Side-chain changes in a nanobody against antibiotic biosynthesis monooxygenase

The target was an antibiotic biosynthesis monooxygenase from Pseudomonadota.

Target sequence: MISRRTLIGWLALAPLLASAEENQQQAPKSDTAEQMYGLIGQLVAAPGKRDELASILINGIAGMPGCLSYIVSNDLQDDNALWVTEVWQSKAQHGASLSLDSVRQAIAKGRPLIAGFGQRVETLPLGGQGV

Starting nanobody, numbered sequentially along the chain: QVQLQESGGGLVQAGGSLRLSCAASGSISIFDAMGWYRQAPGKQRELVAHSGFNGYTKYADSVKGRFTISRDNAKNTVYLQMNSLKPEDTAVYYCNAKEFIGSAEWDPYWGQGTQVTVSS

The predicted pose of the binder on its target:
Amino acid sequence: MISRRTLIGWLALAPLLASAEENQQQAPKSDTAEQMYGLIGQLVAAPGKRDELASILINGIAGMPGCLSYIVSNDLQDDNALWVTEVWQSKAQHGASLSLDSVRQAIAKGRPLIAGFGQRVETLPLGGQGV
Amino acid sequence: QVQLQESGGGLVQAGGSLRLSCAASGSISIFDAMGWYRQAPGKQRELVAHSGFNGYTKYADSVKGRFTISRDNAKNTVYLQMNSLKPEDTAVYYCNAKEFIGSAEWDPYWGQGTQVTVSS
Repeated sequence: MISRRTLIGWLALAPLLASAEENQQQAPKSDTAEQMYGLIGQLVAAPGKRDELASILINGIAGMPGCLSYIVSNDLQDDNALWVTEVWQSKAQHGASLSLDSVRQAIAKGRPLIAGFGQRVETLPLGGQGV
Repeated sequence: QVQLQESGGGLVQAGGSLRLSCAASGSISIFDAMGWYRQAPGKQRELVAHSGFNGYTKYADSVKGRFTISRDNAKNTVYLQMNSLKPEDTAVYYCNAKEFIGSAEWDPYWGQGTQVTVSS
């Protein structure tokens, strides 16, 4: 079964210029969400490896330029599954993050602990507390 | 371009066995996960089994103990050994592969499907 959202996620691999990379005090954004970029995805860890995988993701991803929120959560119904929820200032900054050494190192450490993948969706964040 | 080719489907009596194979070809050499989904008539496609890069596996509850997934990373091939088949296992079986490319991101690839029919 192929999700339309999964196909869109492939575009994030492109090395994009961070043209929307802004670090100034922000006026409230308009109601259009096209500037921000969100991802929600499920990773399935190998049995007994969920906590280790979560730690690698949490520690390896902290402090990325343009990342507004990065949350790793246990699935309450599947003891091996994690959910990752991400909000970015722009899709371009998300794409650029995939080339960071810290992210590549986290991917390399985490890869052996992954047994599978669940649903994945791209979102247009409209704002909210904490972003 | 990546292509996935399934084989090994067919008609089998209840209680019998089948072994499905799925070979990947194209520009990608190793997938982070390979697995099998199935879709019975009138139903949604559902996960049967996943195998991760280091051989860790996950199975749907309905097939645990009867089905075994395995991989040959050198051949980019995943196998599904299906034992003790039941009529409710009748479905089209689809090979799936995923390349982990980032935190919450992967590229999914699908095969064309192979029919498995289990008769009583």

All structures and effects on binding were computed with a model, and none was measured.

1. The change p.Ile101Leu fell in the binder's CDR3. The contacts of Ile101 were unknown, because the starting design could not be placed reliably on the target. Following the change, the binder was predicted to bind more strongly, and this variant became the working design. Leu101 only grazed the target's helical residues Leu98, Val103 and Ile107, so its contacts did not readily explain the gain.

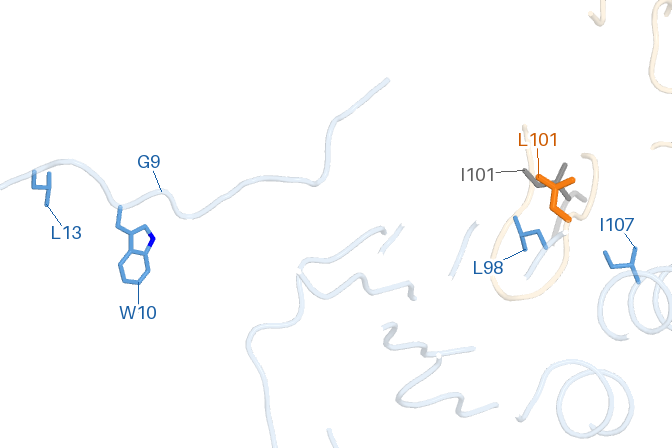
Binder p.Ile101Leu, with the old side chain in gray, the new one in orange, and target Gly9, Trp10, Leu13, Leu98 and Ile107 in blue. The close-ups each come from a single predicted structure, whose polar contacts are dashed; the discussion ignores those that don't recur across predictions.

2. This variant combined p.Asn54Trp in CDR2 with p.Glu105Leu in CDR3. Binder Asn54 had rested on target Pro112, while Glu105 had touched target His94 and formed a salt bridge with Arg120. Taken as a pair, the changes were expected to make binding far less tight than in the working design, and both were dropped. No reliable binding mode emerged. Either the bulky indole or the loss of the charge pair could have been responsible.

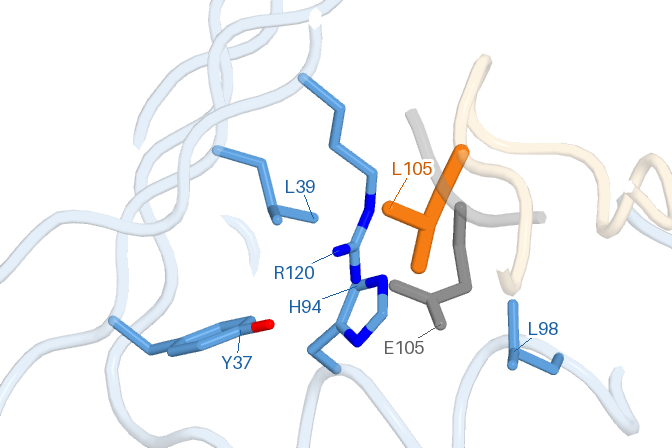
Binder p.Glu105Leu with target Tyr37, Leu39, His94, Leu98 and Arg120.

3. The change p.Tyr56Phe removed the hydroxyl from a CDR2 ring that had lain against target Ala46, Pro47 and Ala115. Predicted binding went down, and tyrosine stayed. The variant's placement was uncertain. Since the ring was preserved, the hydroxyl appeared to matter, although no hydrogen bond had been identified to explain why.

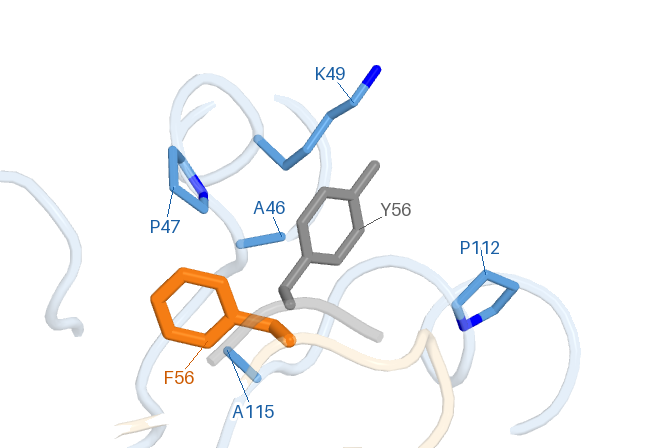
Binder p.Tyr56Phe with target Ala46, Pro47, Lys49, Pro112 and Ala115.

4. In CDR3, p.Gly102Asp replaced a glycine that had brushed target Ile61, Leu98, Val103 and Ile107. Its computed effect was to weaken binding greatly, so glycine was retained. The model could not settle on a complex. A carboxylate would probably have been costly to bury among those aliphatic side chains, and the loop may also have needed glycine's backbone freedom.

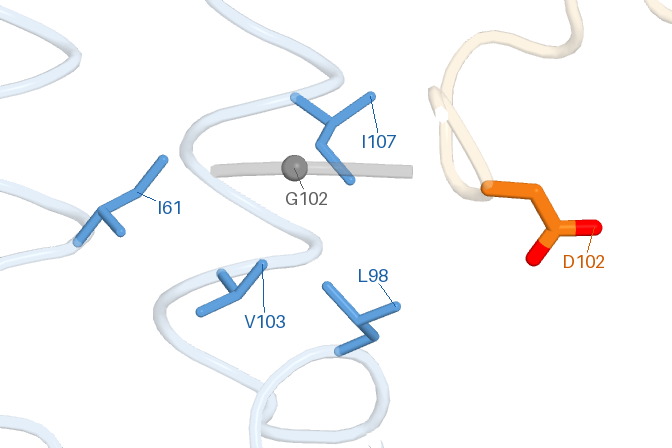
Binder p.Gly102Asp, laid onto the earlier design's pose, with target Ile61, Leu98, Val103 and Ile107.

5. The changes p.Ser103Pro and p.Glu105Asp came together in CDR3. Binder Ser103 had hydrogen-bonded to target Glu86, and Glu105 had engaged target His94 and Arg120. The modelled complex was likely tighter than with the working design, and both changes were carried forward. Pro103 nestled against target Leu57, Ile61 and Tyr70, while Asp105 kept the His94 contact and the Arg120 salt bridge and added target Leu39. Binder Ala104 gained contact with target Glu86 but lost a backbone hydrogen bond to Arg120. Proline's rigid, nonpolar ring plausibly suited its hydrophobic neighbors, though neither change was tested alone.

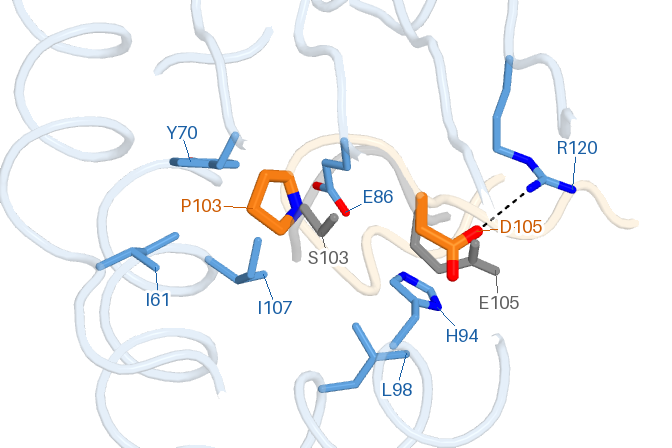
Binder p.Ser103Pro and p.Glu105Asp with target Ile61, Tyr70, Glu86, His94, Leu98, Ile107 and Arg120.

6. The change p.Lys98Arg altered a CDR3 residue that had leaned on target Phe117. Modeling suggested that the binder lost a great deal of affinity, and the change was discarded. No dependable pose remained. Because the positive charge was conserved, the broader guanidinium group may have been too large for the space beside that ring.

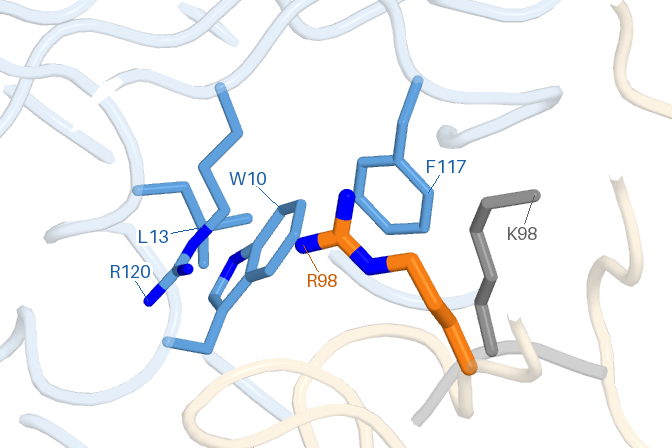
Binder p.Lys98Arg with target Trp10, Leu13, Phe117 and Arg120.

7. With p.Trp106Ala, a CDR3 side chain was shortened to a methyl group. Trp106 had covered target Gly41, Gln42, Leu43, Phe117 and Arg120, with a backbone hydrogen bond to Arg120. Following the change, the binder was predicted to bind far more weakly, and tryptophan was kept. The variant had no well-defined position on the target, presumably because alanine could not replace an indole spread across so much strand surface.

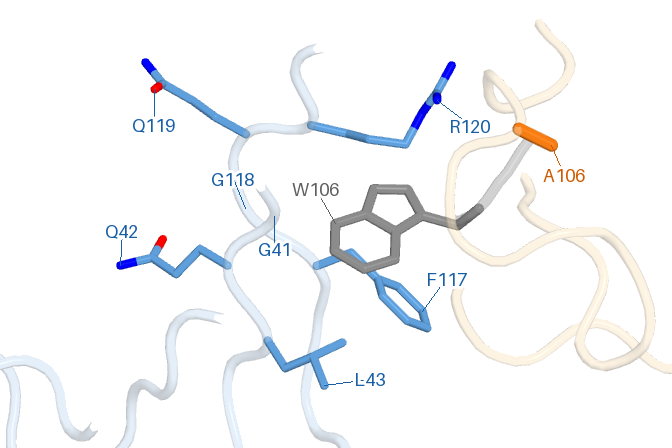
Binder p.Trp106Ala, laid onto the earlier design's pose, with target Gly41, Gln42, Leu43, Phe117, Gly118, Gln119 and Arg120.

8. This variant paired p.Ile30Val in CDR1 with p.Asp105Tyr. Binder Ile30 had made no consistent contact, whereas Asp105 had touched target Leu39 and His94 and formed the salt bridge to Arg120. On the model's evidence, the variant may well have bound more tightly than the working design, which it replaced. Val30 also lacked a steady partner, but Tyr105 lay against target Leu39, His94, Leu98 and Arg120. Broad aromatic packing may have outweighed the salt bridge, although an indirect contribution from Val30 could not be excluded.

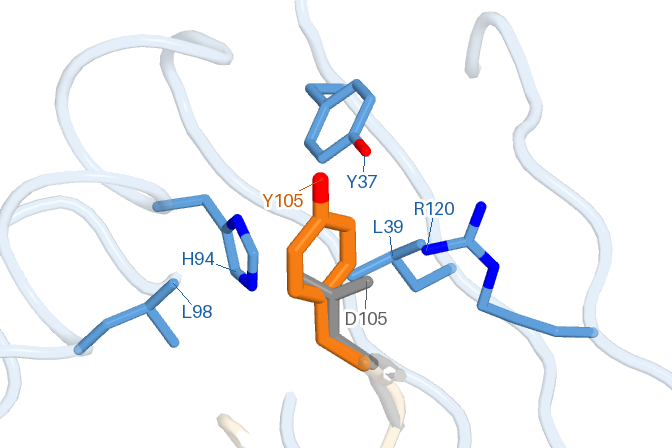
Binder p.Asp105Tyr with target Tyr37, Leu39, His94, Leu98 and Arg120.

9. The changes p.Asn54Gly and p.Pro103Ala were made together. Binder Asn54 had touched target Pro112 and hydrogen-bonded to its backbone, and Pro103 had contacted target Leu57, Ile61 and Tyr70. Computed binding went down sharply, and the pair was set aside. Gly54 scarcely reached Pro112, and Ala103 retained only Tyr70. Both sites lost contacts, so this variant alone could not show which loss mattered.

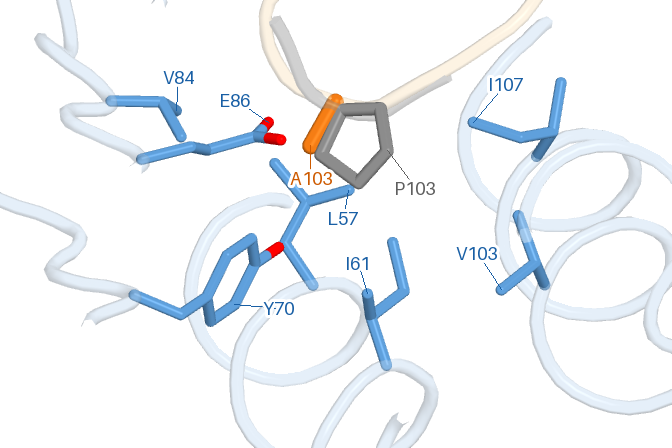
Binder p.Pro103Ala with target Leu57, Ile61, Tyr70, Val84, Glu86, Val103 and Ile107.

10. The change p.Tyr105Arg replaced the binder ring lying against target Leu39, His94, Leu98 and Arg120. What it did to predicted binding was weaken it severely, so tyrosine remained. No trustworthy arrangement was found. A positive charge probably fitted poorly beside two leucines and the target's own arginine, where acidic and aromatic residues had been accommodated.

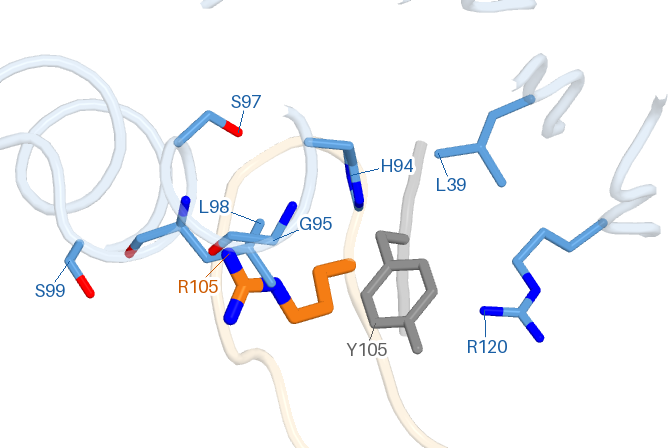
Binder p.Tyr105Arg, laid onto the earlier design's pose, with target Leu39, His94, Gly95, Ser97, Leu98, Ser99 and Arg120.

11. In CDR1, p.Ala33Leu enlarged a residue that had touched target Phe117. The predicted complex was likely tighter, and the change joined the working design. Leu33 covered target Gly116 as well as Phe117, and binder Val30 now met target Arg111. Glycine leaves its backbone exposed, and the longer leucine probably filled space over this part of the target strand.

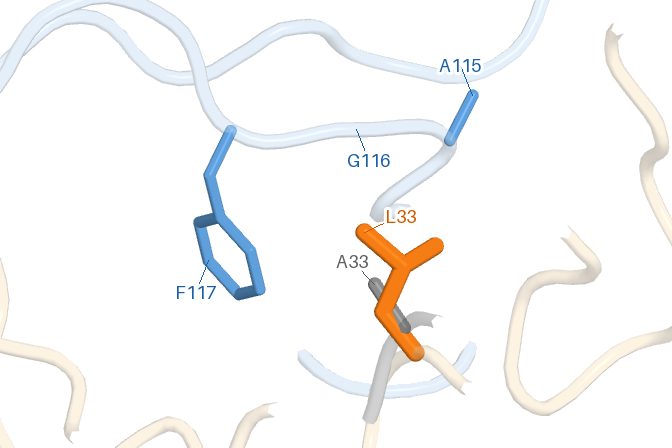
Binder p.Ala33Leu with target Ala115, Gly116 and Phe117.

12. This variant carried p.Phe53Tyr in CDR2 and p.Lys98Ile in CDR3. The old residues had rested on target Arg111 and Phe117, respectively. Modeling suggested that the binder gained affinity, and both changes were adopted. Each new residue kept the same partner, so the contacts did not explain the gain. Isoleucine may have spared the cost of burying a charge, or tyrosine may have better suited the polar surroundings of an arginine.

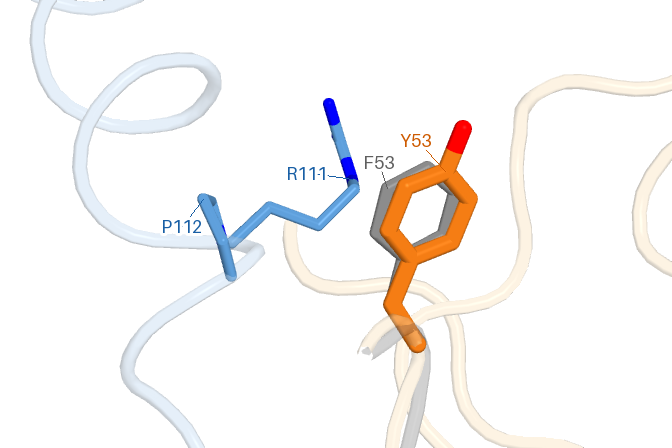
Binder p.Phe53Tyr with target Arg111 and Pro112.

13. Here p.Ile28Val in CDR1 accompanied p.Gly52Ala and p.Asn54Gly in CDR2. Binder Ile28 had lacked a steady partner, Gly52 had skimmed target Ile114, and Asn54 had lain on target Pro112. Following these changes, the binder was expected to bind more strongly, and all three were kept. Val28 made no lasting contact, Ala52 met target Ala115, and Gly54 only brushed Pro112. The added methyl may have improved packing, but its effect was not isolated. Since glycine at 54 was tolerated here, p.Pro103Ala became the likelier cause of the loss in variant 9.

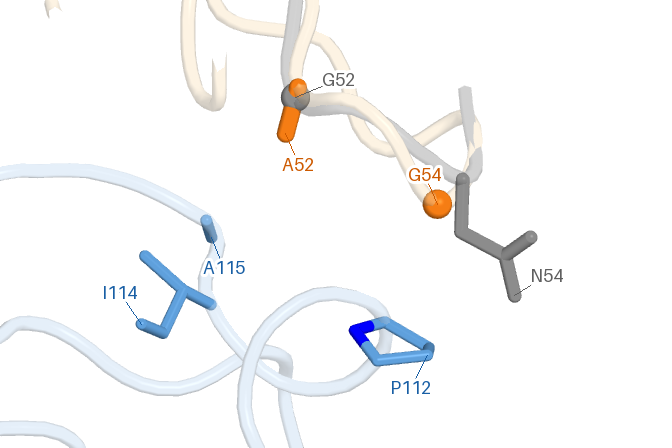
Binder p.Gly52Ala and p.Asn54Gly with target Pro112, Ile114 and Ala115.

14. The change p.Ile98Val trimmed one carbon from a binder side chain touching target Phe117. Taken alone, this variant may well have bound as tightly as the working design in the prediction, and isoleucine was left in place. Val98 still reached Phe117, suggesting that either branched nonpolar residue sufficed.

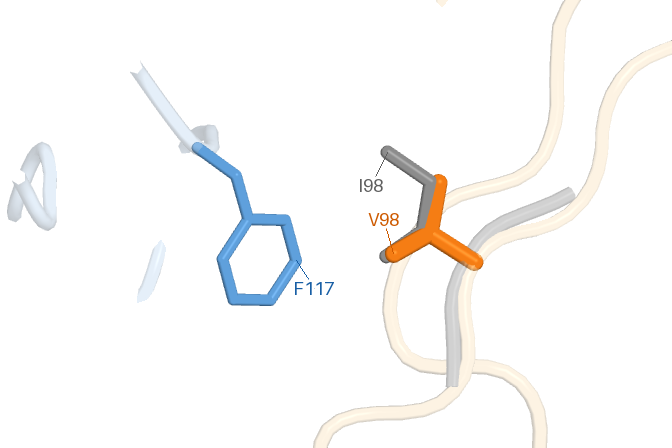
Binder p.Ile98Val with target Phe117.

15. In CDR3, p.Phe100Leu was combined with p.Pro103Ser. Binder Phe100 had sat among target Leu43, Ile107, Ile114 and Phe117, and Pro103 against target Leu57, Ile61 and Tyr70. Modelled binding went down, and neither change was kept. The binder shifted, with Leu100 holding only target Ile107 and Phe117 and Ser103 making no stable contact. Binder Ala104 lost its packing on target Val84 and Glu86 and its backbone hydrogen bond to Glu86. Binder Leu101 gained packing on target Ile107, and binder Asp107 formed a salt bridge with target Arg120, but these apparently did not offset the poorer hydrophobic fit.

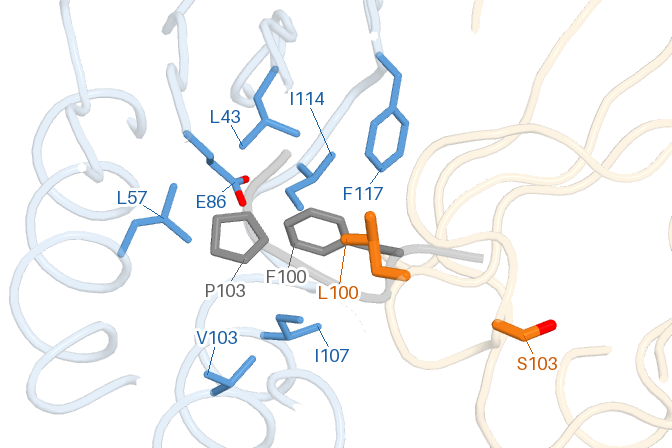
Binder p.Phe100Leu and p.Pro103Ser with target Leu43, Leu57, Glu86, Val103, Ile107, Ile114 and Phe117.

16. This variant introduced p.Val30Phe, p.Gly102Arg and p.Pro108Ser. Binder Val30 had touched target Arg111, Gly102 had grazed target Leu98, Val103 and Ile107, and Pro108 in CDR3 had no regular partner. Their joint effect was to weaken predicted binding, and the working design stood. Phe30 kept the Arg111 contact, and Ser108 found no partner. Arg102 reached target Met64, His94 and Leu98, with a salt bridge to Glu86 and a hydrogen bond to Ser97. Binder Pro103 gained target Val84, while Trp106 lost target Gln42. The added contacts may not have repaid the cost of burying arginine, though the other changes could also have contributed.

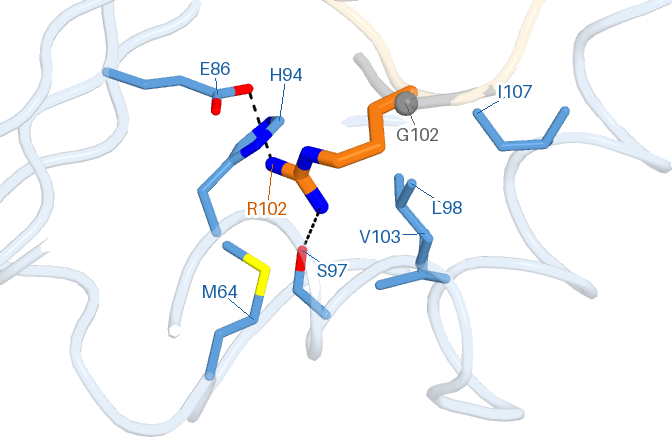
Binder p.Gly102Arg with target Met64, Glu86, His94, Ser97, Leu98, Val103 and Ile107.

17. The changes p.Ala52Arg, p.Tyr56Ile and p.Pro103Asn were tested together. Binder Ala52 had contacted target Ala115, Tyr56 had covered target Ala46 and Ala115, and Pro103 had met target Leu57, Ile61 and Tyr70. The computed complex was likely far looser, and the variant was rejected. The binder could not be positioned with confidence. Crowding at 52, loss of the ring at 56 and a polar amide at 103 were all plausible causes.

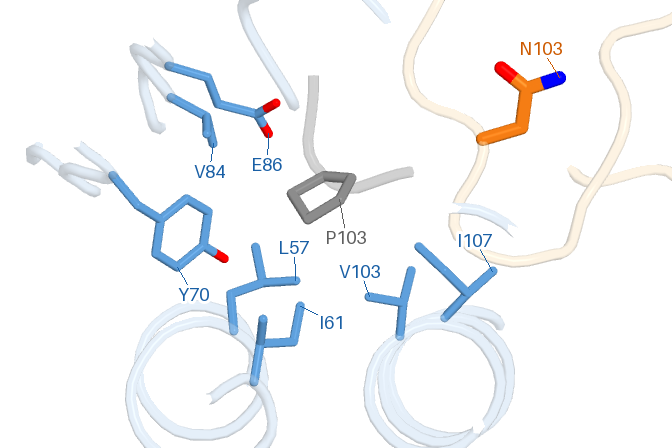
Binder p.Pro103Asn, laid onto the earlier design's pose, with target Leu57, Ile61, Tyr70, Val84, Glu86, Val103 and Ile107.

18. This variant combined p.Gly102Asn, p.Pro103Glu and p.Pro108Glu. Binder Gly102 had lightly touched target Leu98, Val103 and Ile107, Pro103 had rested on target Leu57, Ile61 and Tyr70, and Pro108 had made no consistent contact. Modeling suggested a large loss of affinity, and the changes were not retained. Asn102 contacted target Leu98 and Val103 and hydrogen-bonded to Ser97. Glu103 kept target Leu57 and Tyr70, hydrogen-bonding to the latter, but lost Ile61, and Glu108 had no steady partner. Binder Tyr105 and Trp106 lost their packing on target Arg120 and Gln42, respectively. Polar groups in this largely nonpolar site may have cost more than their hydrogen bonds returned.

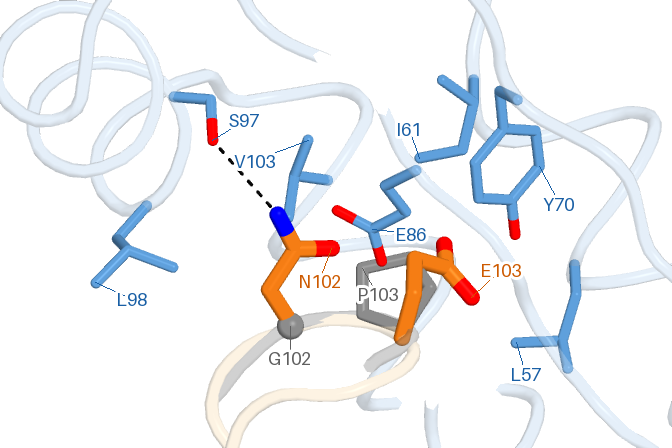
Binder p.Pro103Glu and p.Gly102Asn with target Leu57, Ile61, Tyr70, Glu86, Ser97, Leu98 and Val103.

The best design overall was variant 13, which had a confidently modelled interface and was predicted to bind far better than the start. Its net changes were p.Ile28Val, p.Ile30Val, p.Ala33Leu, p.Gly52Ala, p.Phe53Tyr, p.Asn54Gly, p.Lys98Ile, p.Ile101Leu, p.Ser103Pro and p.Glu105Tyr.

Final sequence: QVQLQESGGGLVQAGGSLRLSCAASGSVSVFDLMGWYRQAPGKQRELVAHSAYGGYTKYADSVKGRFTISRDNAKNTVYLQMNSLKPEDTAVYYCNAIEFLGPAYWDPYWGQGTQVTVSS

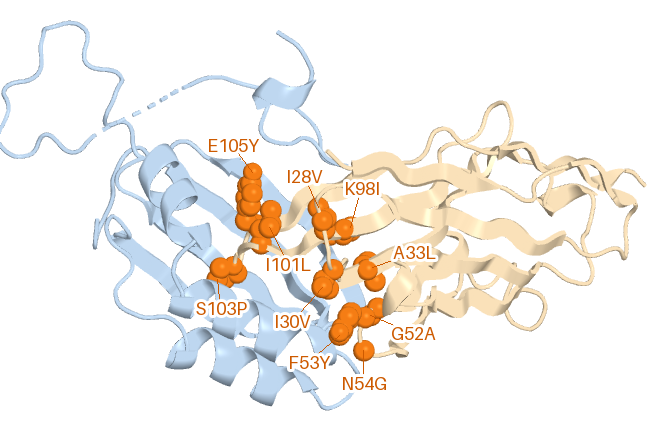
The whole final complex, with the target in pale blue, the binder in pale orange and side chains that differ from the start as orange spheres.

The predictions favored a largely nonpolar CDR3 as the core of the interface. Single changes supported tryptophan at binder position 106, across the target strands bearing Leu43 and Phe117, tyrosine over arginine at 105, and leucine over isoleucine at 101. They also supported glycine over aspartate at 102, and isoleucine or valine equally at 98. Combined changes pointed less directly to proline at 103, against target Leu57, Ile61 and Tyr70, and phenylalanine at 100, among target Leu43, Ile107, Ile114 and Phe117.

Around that core, the predictions favored leucine at binder position 33 and tyrosine at 56, with alanine at 52 and tyrosine at 53 supported only in combination. Three polar links in the final model were never directly tested: a salt bridge from binder Asp32 to target Arg111, a hydrogen bond from binder His50 to the backbone of target Ala115, and a backbone hydrogen bond from binder Ala104 to target Glu86. The predictions disfavored arginine at 98 or 105, variants with smaller residues at 56, 100 or 106, and variants with polar or charged side chains at 102 or 103, even when these made new hydrogen bonds or a salt bridge.